Interface substitutions in a nanobody against a Candida glabrata protein

The target is a protein, or a domain of one, encoded on chromosome K of Candida glabrata strain CBS138.

Target sequence: MGLFSKEPKIENNRANRKKCWESRDKFFSCLDKNDILKPSDGVSKCKAENQQYETDCVSSWVKYFNEKRIVDFKREQMLKQVEEQNAKLSK

Starting nanobody, numbered sequentially rather than by an antibody scheme: DVQLVESGGGLVQPGGSLRLSCAASESIVGISSMAWYRQGPGEQRELVAVIRYTGSITYADSVKGRFTISRDNAKNMVYLLMSNLRPEDTAVYYCNRRGFDPWGQGTQVTVSS

In silico complex, binder last:
Amino acid sequence: MGLFSKEPKIENNRANRKKCWESRDKFFSCLDKNDILKPSDGVSKCKAENQQYETDCVSSWVKYFNEKRIVDFKREQMLKQVEEQNAKLSK
Amino acid sequence: DVQLVESGGGLVQPGGSLRLSCAASESIVGISSMAWYRQGPGEQRELVAVIRYTGSITYADSVKGRFTISRDNAKNMVYLLMSNLRPEDTAVYYCNRRGFDPWGQGTQVTVSS
């Protein structure tokens, strides 16, 4: 180890993951209650929940979960459209 | 950052119609819940209509059956078709995303008796 090693990073352990996931779920629940999909739309309405989420999760996980929320919605919308289209064709 | 620009307001006689437009500077209309609000003279801003990111729509009781909210996700546009306008509909109309604090300039609708 060099004498000038980088500062220790916060390690991604089981307790830190649980804390992050719990804060994420509280923030996303607040978004759901307020009819907000895109997390950046809800940082004012769900201010306390967003602040705790960004505190408890490393920034790369915040970015990942925020993007996943939108991608999952778009995938679900696409599947619904295909199902509706198939139903029309099977008549 | 995303900018929302309202347009289409004007002076109209009672019973008339107007279509308001809201142009978004980025592709957010299909993934944001969008709403029209209005503020009359000396009044608090009130919610008029919501089109949620899911496509679900809700109207204020005072405008049900007269106003229609819609969106065009490909063009990043939200619309408010106002029919059978009344003097009490006179207000500045604002478009915004649900849960977002900053407000645009709005568009003035005046219904003259």

All structures and binding outcomes here are computed predictions, without experimental support.

(1) The first variant combines S32→R and R97→Y. In the starting nanobody, S32 of CDR1 hydrogen-bonds to target D41, while R97 of CDR3 forms a salt bridge with the same aspartate and lies near the like-charged target K38. The variant is predicted to perform far below the starting design, which remains the current lead. No reliable pose emerges, possibly because both polar links to D41 are disturbed at once.

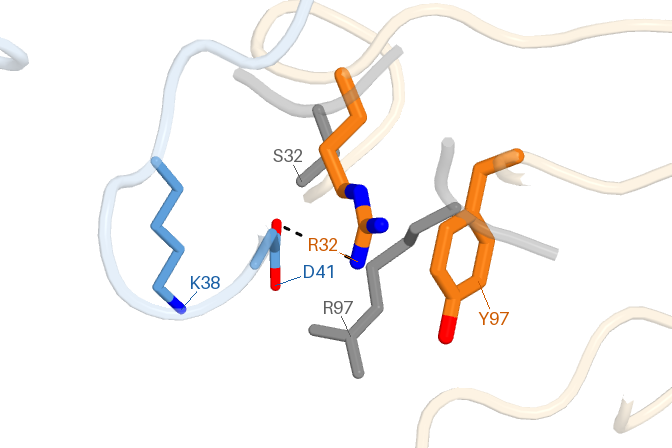
S32→R and R97→Y beside target K38 and D41, with old side chains in gray, new ones in orange and target residues in blue. Here and below, any dashes link polar atoms that lie close in one sampled model; a bond that most other predictions lack is treated as absent in the text.

(2) G30→L, I31→F and F100→R come next. Binder I31 rests against target L37 and I70, whereas G30 only grazes target F73, and F100 target D41. Predicted affinity falls. The complex cannot be modelled with confidence, so crowding by the bulkier CDR1 side chains is only a conjecture.

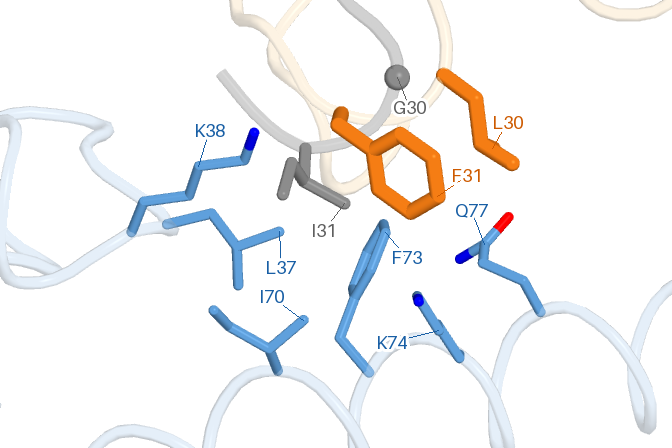
I31→F and G30→L near target L37, I70 and F73.

(3) This variant carries I28→T, G30→S and Y53→I. The first two positions lightly brush target K38 and F73, respectively, while Y53 of CDR2 packs against target D35, I36, L37 and F73. The expected consequence is greatly weakened binding. There is no dependable pose, but a short, branched isoleucine probably cannot cover the surface spanned by a tyrosine ring.

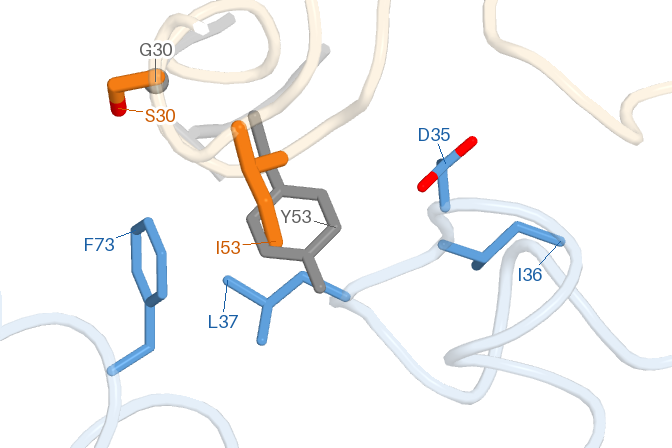
Y53→I and G30→S with target D35, I36, L37 and F73.

(4) Y53→N replaces the same ring, and R98→M replaces a CDR3 arginine in marginal contact with target N34, D35, I36 and D41. Following these substitutions, the nanobody is predicted to bind much more weakly. Its placement is uncertain, although loss of aromatic packing is again a plausible cause.

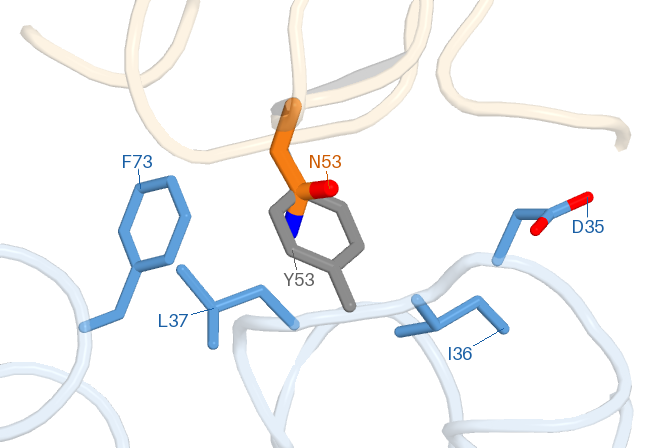
Y53→N, superimposed on the earlier design's pose, with target D35, I36, L37 and F73.

(5) G99→N and F100→M alter CDR3, where G99 skims target I36, D41, S44 and K45, and F100 hardly reaches D41. Modelled binding improves, and this variant becomes the current lead. M100 now packs against target D41, while N99 makes only slight contact with target K45. Flexible methionine may fit this polar edge better than a rigid ring, though the two substitutions cannot be separated.

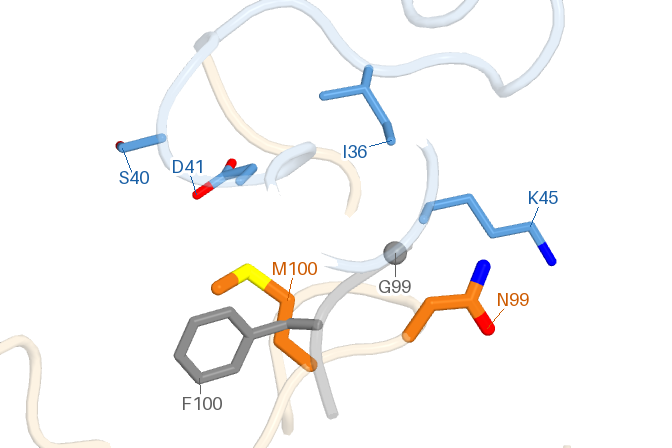
F100→M and G99→N near target I36, S40, D41 and K45.

(6) R52→H, Y53→K and N99→E are introduced together. Binder R52 forms a salt bridge with target D35, Y53 covers target D35 to L37 and F73, and N99 lies at the fringe of target K45. Adding these substitutions should make binding far weaker. No clear pose results, and the likely cost is the joint removal of a charge pair and its neighbouring ring.

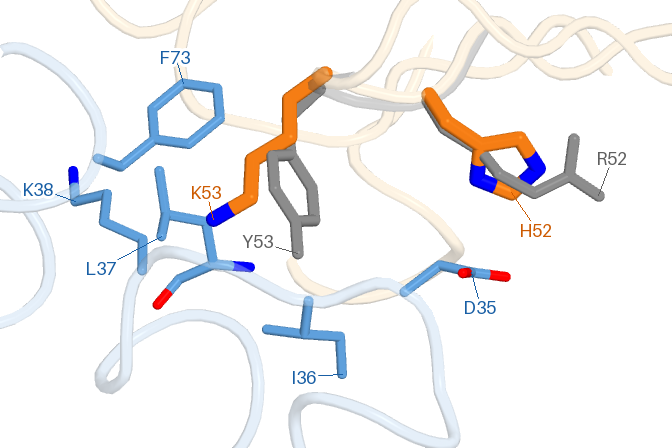
Y53→K and R52→H, overlaid on the earlier design's pose, with target D35, L37 and F73.

(7) I31→Y, Y53→F and M100→Y affect all three loops. In the current lead, I31 contacts target L37 and K38, Y53 occupies its usual patch, and M100 meets target D41. The variant is computed to underperform the lead by a wide margin. Without a trustworthy pose, the lost hydroxyl at 53 cannot be distinguished from added bulk elsewhere as the cause.

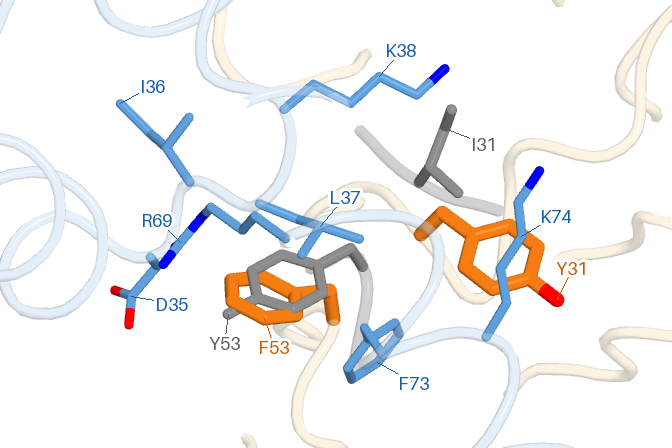
Y53→F and I31→Y with target D35, L37, K38 and F73.

(8) I31→Y is now combined with T54→R and R98→Y. Binder I31 lies against target L37 and K38, T54 has no stable partner, and R98 forms a salt bridge with target D35 in this lead. Predicted affinity rises, and all three substitutions are carried forward. Y31 packs against target L37, F73 and K74, and Y98 against target D35. R54 lies on target F73 and pairs with target E76. The gain may reflect wider coverage of the target helix, where arginine suits adjacent aromatic and acidic residues. Tyrosine at 31 is evidently acceptable in this setting.

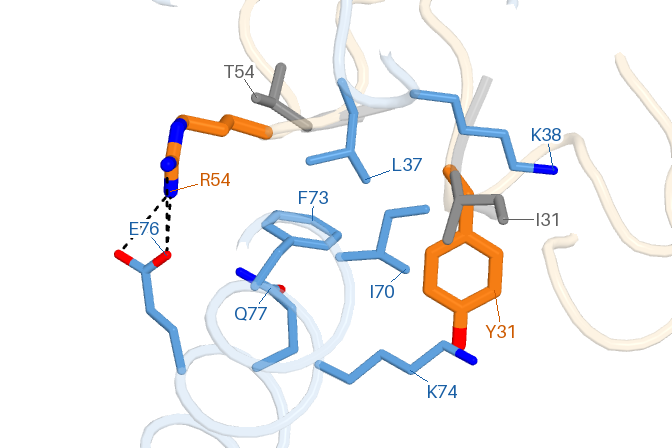
I31→Y and T54→R beside target L37, F73, K74 and E76.

(9) G30→S and S33→G modify CDR1, where G30 grazes target F73 and S33 rests on target D35 and hydrogen-bonds to its backbone. The predicted consequence is weakened binding, so the lead is unchanged. S30 remains peripheral, and the backbones of G33 and Y53 bond to target D35. However, the salt bridges from R52 to target D35 and from R97 to target D41 disappear, which may outweigh the new bonds here.

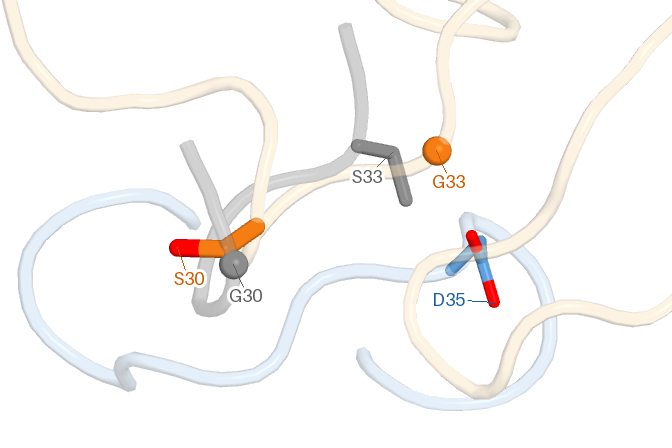
S33→G and G30→S with target D35.

(10) This variant contains Y31→R, S33→T and Y53→L. The two tyrosines share target L37 and F73 among their contacts, and S33 bonds to the backbone of target D35. After these changes, the nanobody is expected to bind far more weakly. No convincing pose is found, perhaps because neither replacement offers the flat surface of a tyrosine.

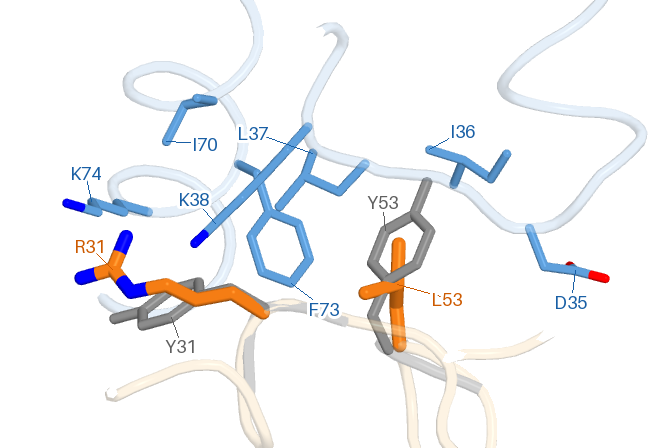
Y53→L and Y31→R, placed on the earlier design's pose, with target D35, L37, F73 and K74.

(11) G30→S and S33→G are joined by S56→D in CDR2. As before, G30 brushes target F73 and S33 engages target D35, while S56 has no persistent contact. Computed binding improves over the current lead, which this variant replaces. G33 hydrogen-bonds to target D35, including backbone to backbone, and the Y53 backbone also bonds to D35. Y31 gains a main-chain bond with target L37 and packing against target K38. The R52 and R97 salt bridges are again lost, and Y98 leaves target D35. Glycine may let the two backbones approach closely, but only S56→D distinguishes this variant from variant 9. Since D56 has no stable target contact, its benefit appears indirect and remains unexplained.

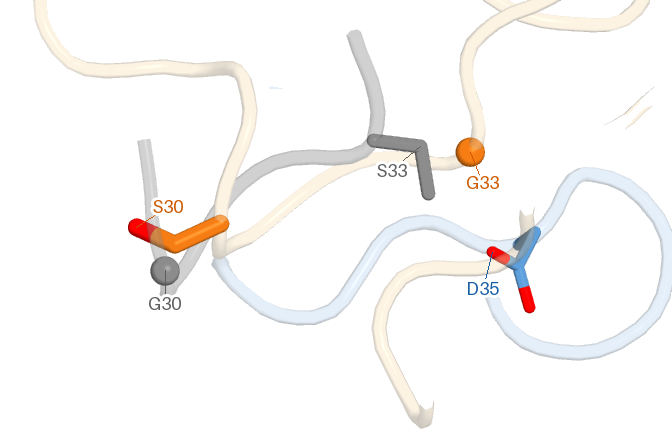
S33→G and G30→S beside target D35.

(12) Y53→N is paired with M100→Y. Binder Y53 still covers target D35, I36, L37 and F73, while M100 now rests on target K45. These substitutions should make binding much weaker. N53 keeps the backbone bond and its contacts with target D35 and F73, but loses I36 and L37. Y100 reaches target I36 and the backbone of target D41, and R52 regains its salt bridge. Y31 and G33 both lose hydrogen bonding, suggesting that the ring at 53 may help to seat CDR1.

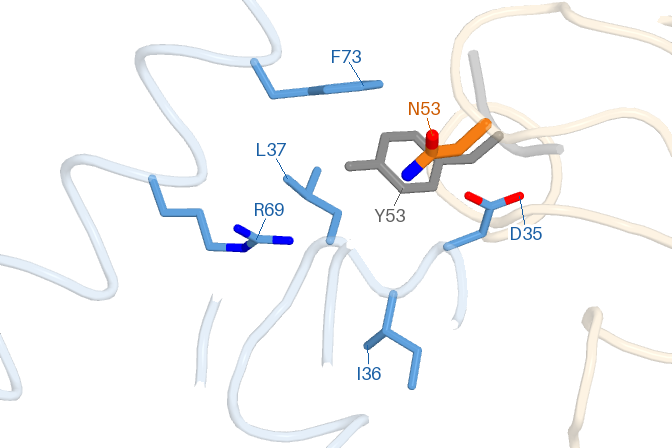
Y53→N with target D35, I36, L37, R69 and F73.

(13) G33→Y, Y98→N and M100→T follow. Binder G33 bonds through its backbone to target D35, while Y98 and M100 lie against target N34 and K45, respectively. In prediction, the variant falls far short of the current lead. Its pose is unresolved, although a tyrosine at 33 could obstruct the close approach of the backbones.

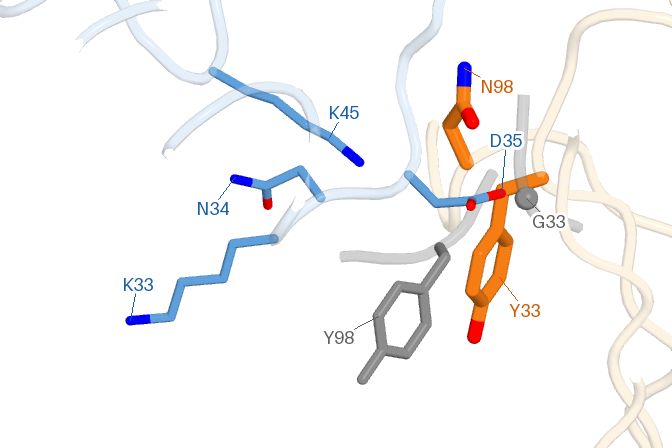
Y98→N and G33→Y near target K33, N34, D35 and K45.

(14) This variant combines Y53→F, Y98→E and N99→G. Binder Y53 sits on its patch around target L37, Y98 contacts target N34, and N99 hydrogen-bonds to N34 and, through its backbone, to target K45. Predicted affinity drops sharply. F53 preserves the tyrosine's contacts, and R97 pairs again with target D41. E98 makes a backbone bond to target K45 but brings its negative charge close to target D35, while G99 loses the asparagine's bonds. Repulsion and lost CDR3 bonding are plausible causes, though a role for the hydroxyl at 53 is not excluded.

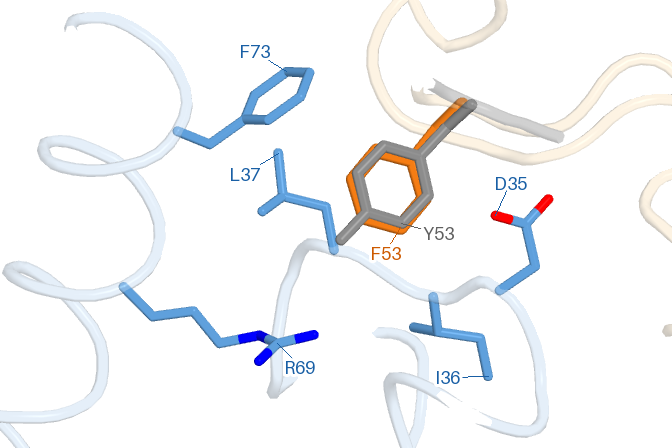
Y53→F with target D35, I36, L37, R69 and F73.

(15) Y31→L accompanies R52→G. Binder Y31 contacts target L37 and K38 and shares a main-chain bond with L37, while R52 lies against target D35. The modelled consequence is severely weakened binding. L31 touches target L37, K38, F73 and K74 without that bond, and G52 scarcely reaches target D35. G33 loses its bonds to target D35 and Y98 leaves target N34, although the R97 salt bridge returns. Broader side-chain packing apparently does not compensate for the lost backbone pairing.

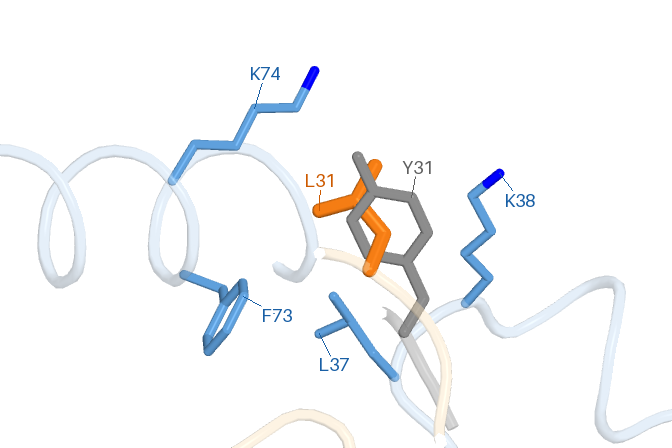
Y31→L with target L37, K38, F73 and K74.

(16) Y31→L is instead paired with R52→Y, replacing the same residues that contact target L37, K38 and D35. With these substitutions, the nanobody is predicted to bind more weakly than the current lead. L31 packs as in variant 15, Y52 rests on target D35, and R97 and M100 engage target D41. The backbone-to-backbone bonds at 31 and 33 are lost, as are the Y98 and N99 contacts with target N34. The decline is milder than with glycine at 52, suggesting that a substantial side chain there is useful even without a charge.

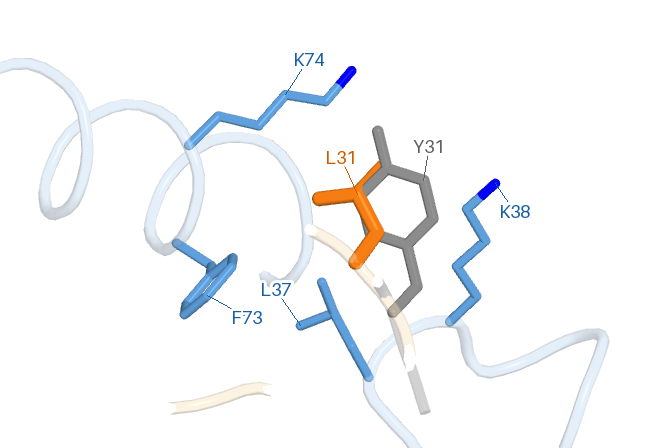
Y31→L beside target L37, K38, F73 and K74.

The best design overall is variant 11, which carries G30→S, I31→Y, S33→G, T54→R, S56→D, R98→Y, G99→N and F100→M. It is predicted to bind far better than the starting nanobody, with moderate confidence in the modelled interface.

Final sequence: DVQLVESGGGLVQPGGSLRLSCAASESIVSYSGMAWYRQGPGEQRELVAVIRYRGDITYADSVKGRFTISRDNAKNMVYLLMSNLRPEDTAVYYCNRYNMDPWGQGTQVTVSS

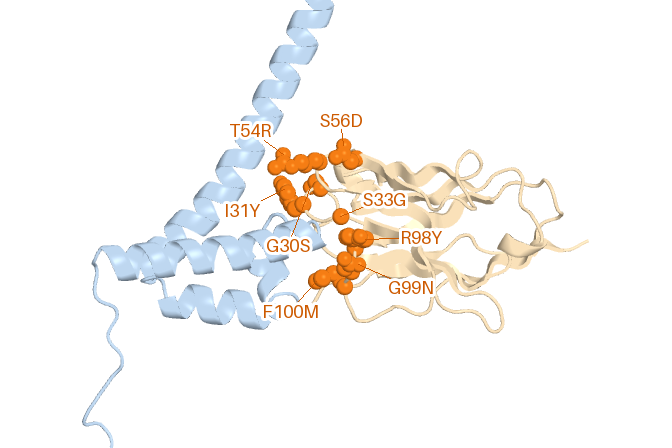
The final complex, with the target in pale blue, the binder in pale orange and side chains that differ from the start as orange spheres.

The predictions favor a binder that pairs its CDR1 backbone with target D35 to L37 and covers the adjoining surface around target F73. Tyrosine at binder position 53 appears central: every variant replacing it fares much worse, even with phenylalanine, although none changes it alone. The favored arrangement also has tyrosine at 31, a large side chain at 52 against target D35, and arginine at 54 reaching target F73 and E76. Glycine at 33 with serine at 30 is favored only when D56 is also present. In CDR3, Y98, N99 and a flexible M100 supply packing and hydrogen bonds at target N34 and K45.

The predictions disfavor combinations that put bulk at binder position 33, glycine at 52, leucine or arginine at 31, tyrosine at 100, or an acidic residue at 98 near target D35. Regaining a salt bridge to target D35 or D41 does not rescue variants that give up the surrounding hydrogen bonds and packing.